The target is a DUF2087 domain-containing protein from Bacillota bacterium, possibly a single domain of it.

Target sequence: MEKKEKVLQTFMPGGQVKAWPAKLSKQLVILDELARDFELGISYEEKEVNDIIANRYEDYCLVRRMFVDLGFMRRENGVYQLLPEQNWPTYVGEE

Starting nanobody, numbered sequentially along the chain: QVQLQESGGGLVQAGGSLRLSCAASGNDFVPLTMGWYRQAPGKEREFVASIYGEIIKKYADSVKGRFTISRDNAKNTVYLQMNSLKPEDTAVYYCAVEVLPDDGSGPLLLYWGQGTQVTVSS

Modelled complex:
Amino acid sequence: MEKKEKVLQTFMPGGQVKAWPAKLSKQLVILDELARDFELGISYEEKEVNDIIANRYEDYCLVRRMFVDLGFMRRENGVYQLLPEQNWPTYVGEE
Amino acid sequence: QVQLQESGGGLVQAGGSLRLSCAASGNDFVPLTMGWYRQAPGKEREFVASIYGEIIKKYADSVKGRFTISRDNAKNTVYLQMNSLKPEDTAVYYCAVEVLPDDGSGPLLLYWGQGTQVTVSS
Repeated sequence: MEKKEKVLQTFMPGGQVKAWPAKLSKQLVILDELARDFELGISYEEKEVNDIIANRYEDYCLVRRMFVDLGFMRRENGVYQLLPEQNWPTYVGEE
Repeated sequence: QVQLQESGGGLVQAGGSLRLSCAASGNDFVPLTMGWYRQAPGKEREFVASIYGEIIKKYADSVKGRFTISRDNAKNTVYLQMNSLKPEDTAVYYCAVEVLPDDGSGPLLLYWGQGTQVTVSS
């Protein structure tokens, strides 16, 4: 079983984030899953980003900030766009 | 702790090429921006090129068209292909990496390599 599947089963049972992991490696697994709710080539207003995230996790401000800070999304003039998966961050280390 | 190891420097004639590599190693970090700076004797360290993820690249005007930055995230390695080298490119080249710590919080940490010498003879 892949470690990503274990993280999702632990922290996102049923597709909802029930607890936010303390370790960045596990946070990246969650963020990767949440980022897949967005489509390349679509421009999103901040409220739209919040609403999509909120279907999965109540702390949408945290996730939205991390999407931009970690390179899942870019933001210009209040408009968000998903970046290609090739730009998404990679964790270095065990697990 | 993140360790950076540059390689690929050396002596080359003007018009020649070199490829620099910088491997980032350690545990429990995410490398975000990786890049290259250089410092010639008696001058300040200057920006050469950077890459964010594998796609978003920036170059100093003095190297545009001659240098190409690339990155292999699976190997945590950034590369600088230097073509059409000039004596003015002679410098110590430093790898720099901005990382996010393993708890996902706090400011980005900047690490520097030890540097690799590039000497371009006329």

Every structure and binding outcome here is a computed prediction, with no experiment behind it.

## Trial 1

The mutations p.Asp28Tyr/p.Pro31Ala/p.Gly53Thr change CDR1 and CDR2 of the starting nanobody, our initial template. It has no reliable docked position, so the old residues have no assignable contacts.

Relative to the template, this variant is predicted to bind worse. It also fails to dock convincingly, leaving no contacts to explain the drop. The template stays.

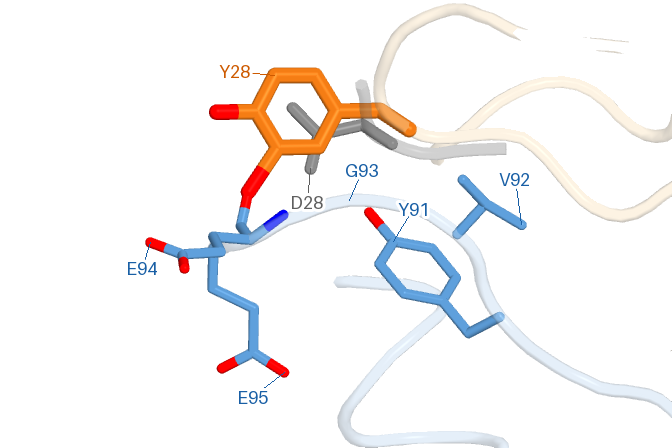
Close-up of p.Asp28Tyr with target Tyr91 to Glu95, showing the old side chain in gray, the new one in orange and target residues in blue. These views use one predicted model apiece and draw its polar contacts as dashes; only those that persist from model to model count as bonds in the text.

## Trial 2

Here p.Pro31Ile acts alone on the CDR1 proline, again with no known contacts to start from.

The mutation renders the binder stickier toward the target in the prediction, and a defined complex appears. Ile31 makes backbone-to-backbone hydrogen bonding with target Thr90 and rests against target Val92, both in a strand. Proline lacks an amide hydrogen, whereas isoleucine has one and favors an extended backbone, so it probably suits strand pairing while adding hydrophobic contact. This becomes the template.

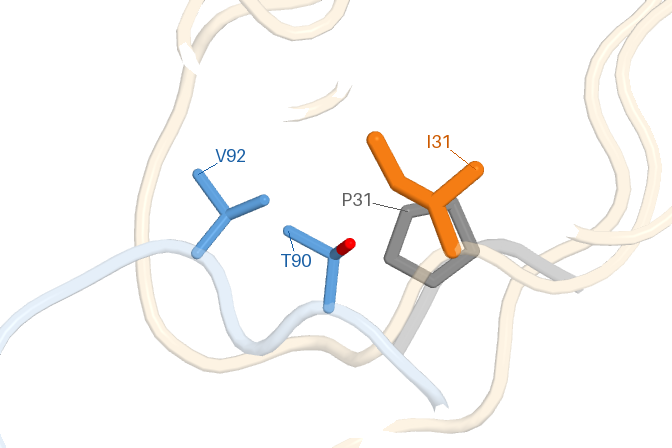
Close-up of p.Pro31Ile with target Thr90 and Val92.

## Trial 3

Next, p.Tyr52Gly removes a CDR2 ring that lies against target Leu70 and Gly71 and hydrogen-bonds to the backbone of target Asp69 and Gly71.

Here's what it does to this binder: it raises predicted affinity substantially. The backbones of binder Gly52 and Gly53 now hydrogen-bond to target Asn87, while binder Ile51 and framework Arg71 settle against target Gln86. Binder Asn27 loses its packing on target Gly93, as does binder Ile55 on target Pro84 and Asn87.

The tyrosine, despite its contacts, probably kept CDR2 from seating against the helix carrying Gln86 and Asn87. Gly52 joins Ile31 in the template.

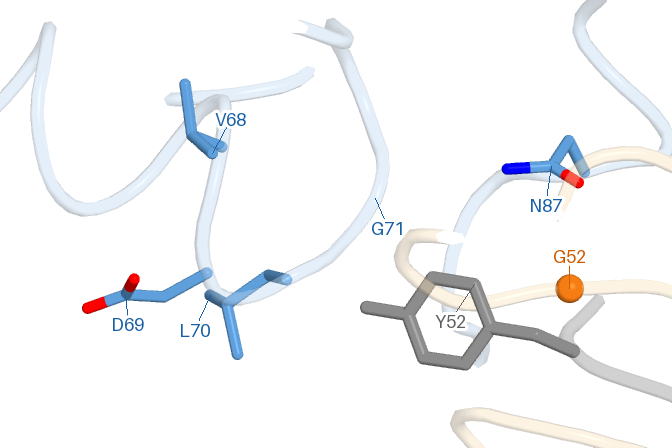
Close-up of p.Tyr52Gly with target Val68, Asp69, Leu70, Gly71 and Asn87.

## Trial 4

The combination p.Gly26Pro/p.Glu54Ile/p.Asp102Leu spans all three CDRs. Binder Gly26 grazes target Val92 and Gly93, and binder Glu54 grazes target Val68. Binder Asp102 sits against target Lys23, Ser25 and Tyr91, hydrogen-bonding to Ser25 and to the backbone of Leu24 and Ser25.

Introduced into the binder, these mutations give a predicted affinity that is severely compromised, with no dependable docking. Leucine cannot reproduce the aspartate's side-chain hydrogen bonds, which makes it a suspect, but the other mutations could contribute. The template is unchanged.

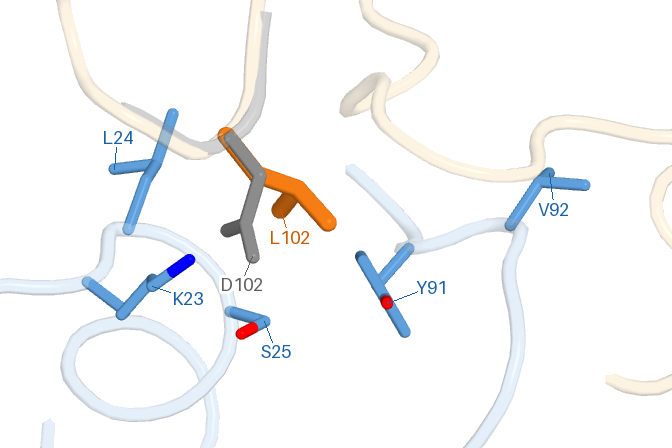
Close-up of p.Asp102Leu, overlaid on the template's pose, with target Lys23, Leu24, Ser25, Tyr91 and Val92.

## Trial 5

With p.Phe29Trp, a larger ring replaces a CDR1 phenylalanine that leans on target Val92 and pairs with its backbone.

Here's the takeaway: predicted binding deteriorates sharply, and the model no longer settles on a complex. The bulky indole may be hard to accommodate while keeping the backbone paired. Phe29 stays.

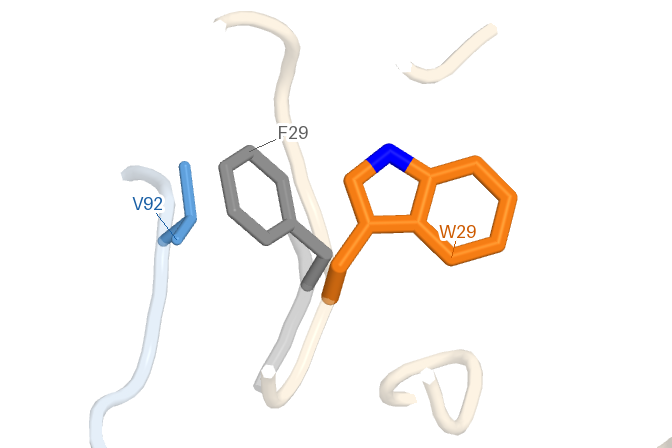
Close-up of p.Phe29Trp with target Val92.

## Trial 6

At the same position, p.Phe29Tyr adds just a hydroxyl to the ring beside target Val92.

Compared with the template, it is predicted to bind much worse. Tyr29 keeps both the backbone pairing and the packing, so local contacts don't explain the result.

Elsewhere, binder Ile51 and Arg71 leave target Gln86, and binder Gly53 loses its hydrogen bond to target Asn87. Binder Glu54 instead packs and pairs backbones with Gln86, and binder Asn27 regains target Gly93. This reseating of CDR2 may be the cost. The template stays.

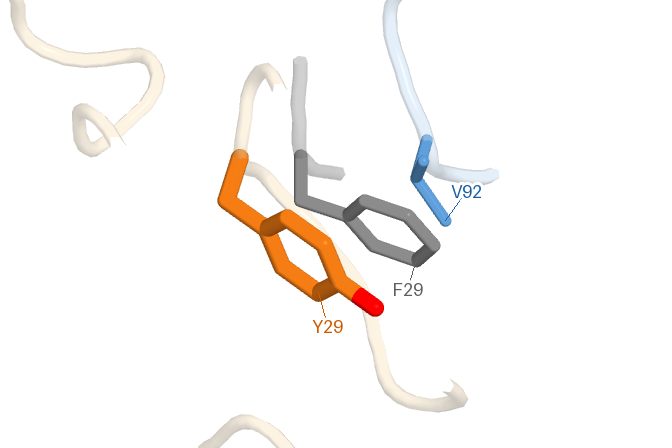
Close-up of p.Phe29Tyr with target Val92.

## Trial 7

Now consider p.Asp28Leu/p.Ile31Asp/p.Glu54Trp. Binder Asp28 hydrogen-bonds to target Tyr91 and pairs backbones with target Val92. Binder Ile31 pairs with target Thr90 and covers Val92, while binder Glu54 only brushes target Val68.

The set leaves the binder far less sticky in the model, with no credible placement. Removing a polar group at 28 and putting a charge beside the valine could both disturb the strand contact, though neither is separable from the added tryptophan. Nothing carries forward.

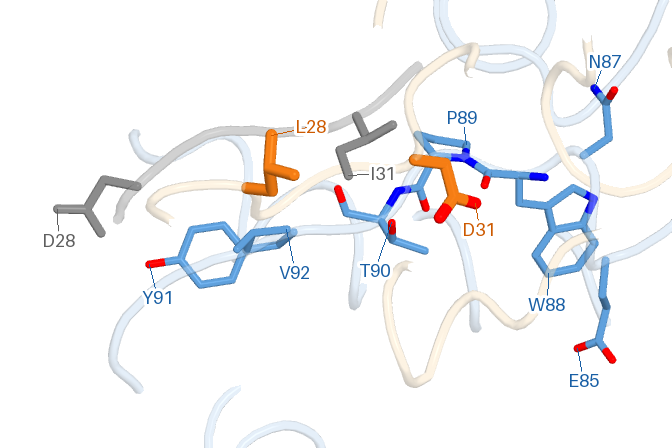
Close-up of p.Asp28Leu/p.Ile31Asp, overlaid on the template's pose, with target Glu85 and Asn87 to Val92.

## Trial 8

The mutation p.Asp28Asn neutralizes the CDR1 aspartate that hydrogen-bonds to target Tyr91 and the Val92 backbone.

Here's its effect on the binder: predicted affinity is essentially unchanged. Asn28 preserves those interactions, suggesting that in this template a similarly shaped amide can do the carboxylate's job. With no gain, Asp28 remains.

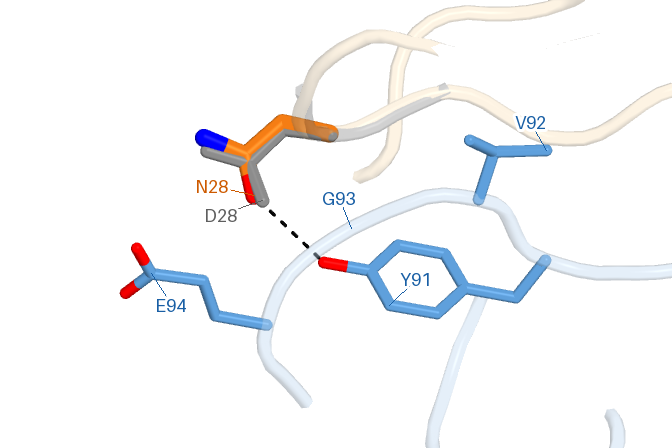
Close-up of p.Asp28Asn with target Tyr91, Val92, Gly93 and Glu94.

## Trial 9

In p.Phe29Tyr/p.Ile55Gly/p.Lys57Pro, the tyrosine substitution returns alongside CDR2 mutations. Binder Phe29 packs and pairs with target Val92, while binder Ile55 and Lys57 make only glancing contact with target Asn87 and Gln86, respectively.

Together they give an improved predicted affinity. The Gly55 backbone hydrogen-bonds to target Asn87, which Pro57 just brushes, and Tyr29 keeps its backbone pairing but no longer packs on Val92. Framework Asn76 trades packing on target Val92 for a hydrogen bond to the target Tyr91 backbone. Binder Val30 and Ile56 lose their packing on target Tyr91 and Leu83, respectively.

Since Tyr29 alone was unfavorable, the CDR2 mutations probably help, perhaps by shaping the loop around Asn87, though neither is isolated. All three enter the template.

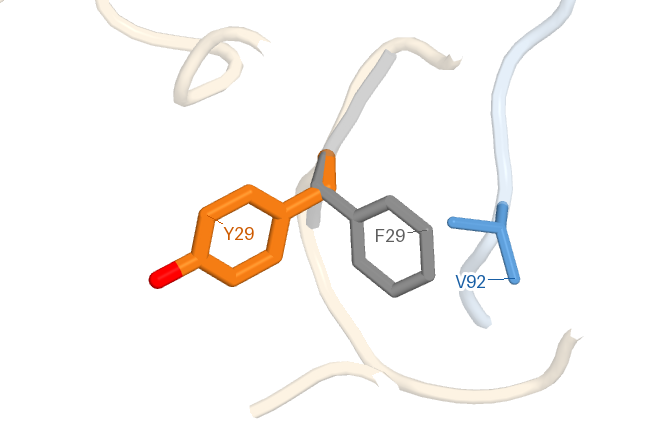
Close-up of p.Phe29Tyr with target Val92.

## Trial 10

Next comes p.Gly52Asn/p.Gly55Leu/p.Asp102Glu. Both binder glycines use their backbones to hydrogen-bond to target Asn87, and binder Asp102 bonds to target Leu24 and Ser25.

The takeaway is that predicted binding deteriorates steeply, and docking becomes uncertain. New side chains may crowd the CDR2 turn, and glutamate may reach too far for the aspartate's hydrogen bonds despite having the same charge. These effects can't be separated, and the template stays.

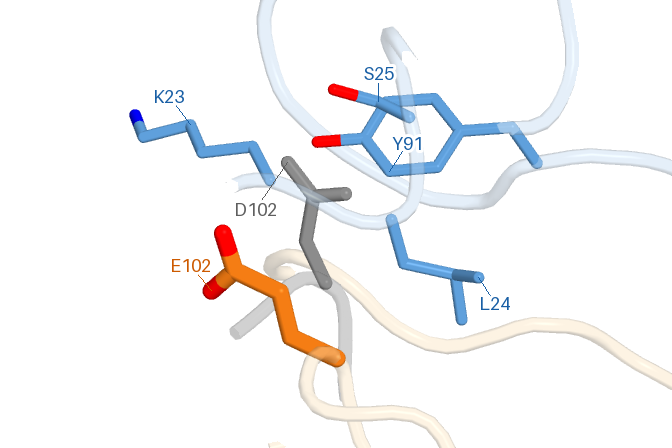
Close-up of p.Asp102Glu with target Lys23, Leu24, Ser25 and Tyr91.

## Trial 11

The mutation p.Gly106Leu changes a CDR3 residue with no persistent target contact.

Relative to the template, it is predicted to bind far worse, and no clear complex forms. Direct contacts offer no explanation. Glycine permits backbone angles that leucine disfavors, so it may support the loop shape that presents binder Asp102. Gly106 is retained.

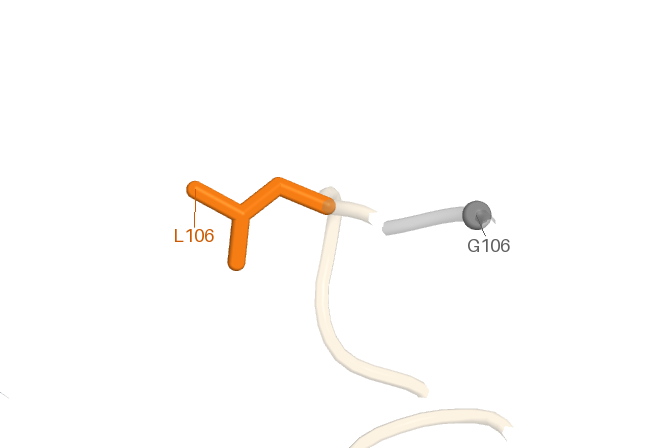
Close-up of p.Gly106Leu, overlaid on the template's pose, with no target residue near enough to draw.

## Trial 12

Here p.Asp28Asn is applied to the current template, where binder Asp28 still hydrogen-bonds to target Tyr91 and pairs with target Val92.

This time it makes the binder much less sticky in the prediction, and the docked position is lost. The aspartate's contacts are the same as in trial 8, so they don't explain the difference. Tolerance apparently depends on the background, which now includes Tyr29, Gly55 and Pro57. Asp28 stays.

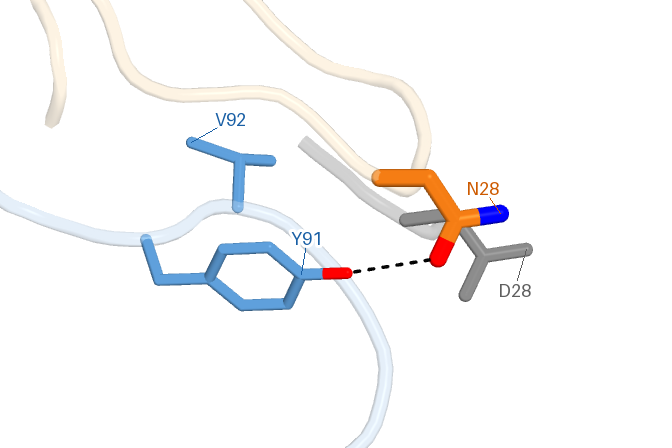
Close-up of p.Asp28Asn with target Tyr91 and Val92.

## Trial 13

With p.Gly52Thr, a small branched side chain is added where the CDR2 backbone hydrogen-bonds to target Asn87.

Here's what that does: it lowers predicted affinity drastically, leaving no trustworthy complex. Together with the tyrosine result, this suggests that position 52 needs glycine's minimal size or backbone freedom to approach the helix. The template keeps Gly52.

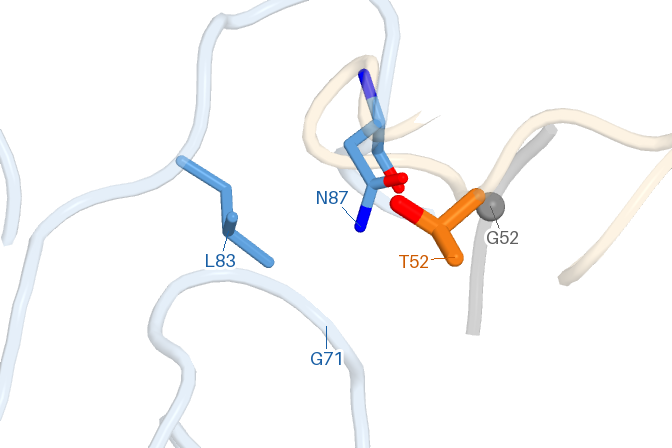
Close-up of p.Gly52Thr, overlaid on the template's pose, with target Gly71, Leu83 and Asn87.

## Trial 14

The next set is p.Ile31Tyr/p.Ile51Thr/p.Glu54Val. Binder Ile31 engages target Thr90 and Val92, binder Ile51 rests on target Gln86, and binder Glu54 lies near the like-charged target Asp69.

Introduced together, they leave predicted affinity badly compromised and the docking unresolved. Any relief of charge repulsion at 54 may be outweighed by a poorly fitting ring at 31 or reduced packing at 51. No single mutation can be blamed, and none is kept.

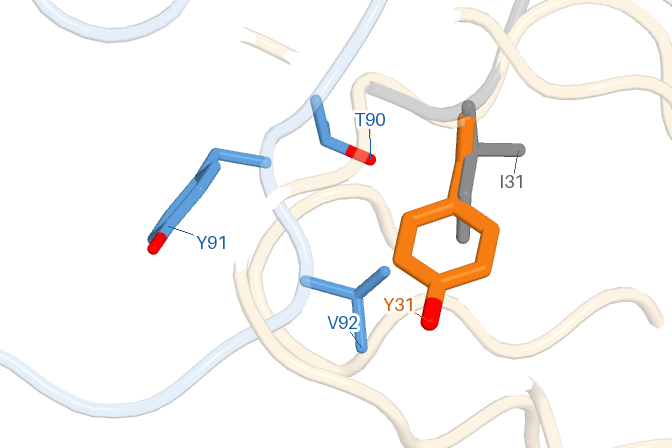
Close-up of p.Ile31Tyr, overlaid on the template's pose, with target Thr90, Tyr91 and Val92.

## Trial 15

In p.Tyr29Phe/p.Leu32Thr/p.Gly52Thr, position 29 reverts to its original residue. Binder Tyr29 pairs backbones with target Val92, binder Leu32 nestles against target Leu70 and Pro89, and binder Gly52 bonds to target Asn87.

The takeaway here is a large deterioration in predicted binding, with no settled placement. Thr52 does this much alone, so we learn little about the reversion or about trimming Leu32's hydrophobic surface. The template stands.

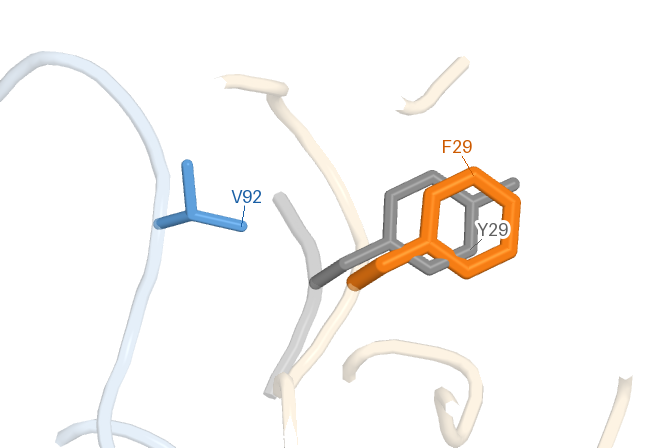
Close-up of p.Tyr29Phe, overlaid on the template's pose, with target Val92.

## Trial 16

The mutations p.Ile31Val/p.Gly52Phe/p.Pro57Ser alter binder Ile31, which engages target Thr90 and Val92, binder Gly52, which bonds to target Asn87, and binder Pro57, which skims that same asparagine.

Against the template, this variant is expected to bind much worse, and it has no reliable docking. A ring at 52 is the likeliest problem given the other results there, although the shorter Val31 and more flexible Ser57 may contribute. The template is unchanged.

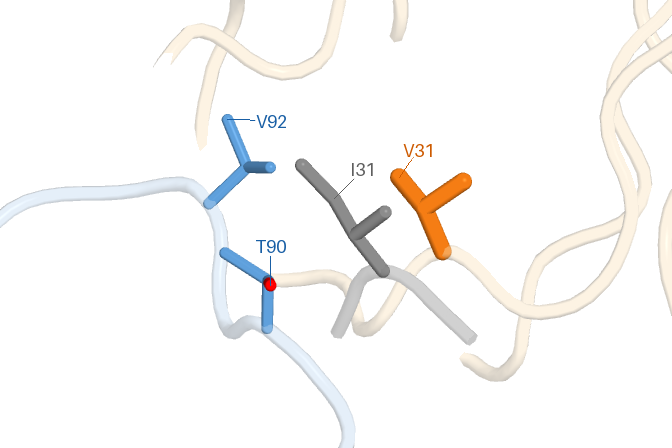
Close-up of p.Ile31Val with target Thr90 and Val92.

## The overall best design

The best design is the trial 9 template, carrying p.Phe29Tyr/p.Pro31Ile/p.Tyr52Gly/p.Ile55Gly/p.Lys57Pro. It is predicted to bind far better than the start, through a confidently modelled interface.

Final sequence: QVQLQESGGGLVQAGGSLRLSCAASGNDYVILTMGWYRQAPGKEREFVASIGGEGIPKYADSVKGRFTISRDNAKNTVYLQMNSLKPEDTAVYYCAVEVLPDDGSGPLLLYWGQGTQVTVSS

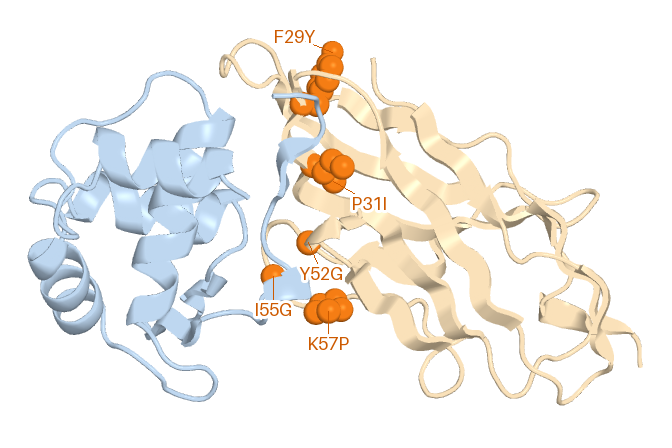
The whole final complex, with the target pale blue, the binder pale orange and side chains that differ from the start as orange spheres.

## What this target wants

Along target Thr90 to Gly93, the predictions favor a CDR1 that pairs backbones through binder residues 26, 28, 29 and 31. They prefer isoleucine to proline at 31 and aspartate as the safer choice at 28. At 29, tryptophan fares poorly, and tyrosine is favored only alongside the CDR2 mutations. Hydrophobic binder Val30 covers target Leu24 and Leu28, and binder Leu32 covers target Leu70 and Pro89.

At target Gln86 and Asn87, the predictions favor a glycine-rich CDR2, with Ile51 packing on the glutamine and the backbones of Gly52, Gly53 and Gly55 bonding to the asparagine. Polar framework residues Arg71, Asn73 and Asn76 add hydrogen bonds between target Glu85 and Tyr91. In CDR3, the modelled interface uses Leu100 against target Leu24 and a short polar Asp102 at Leu24 and Ser25, although Asp102 was never changed alone.

Above all, the predictions argue against a side chain at 52, against leucine in place of Gly106 despite its lack of steady contact, and against assuming that a conservative mutation tolerated in one template will be tolerated in the next.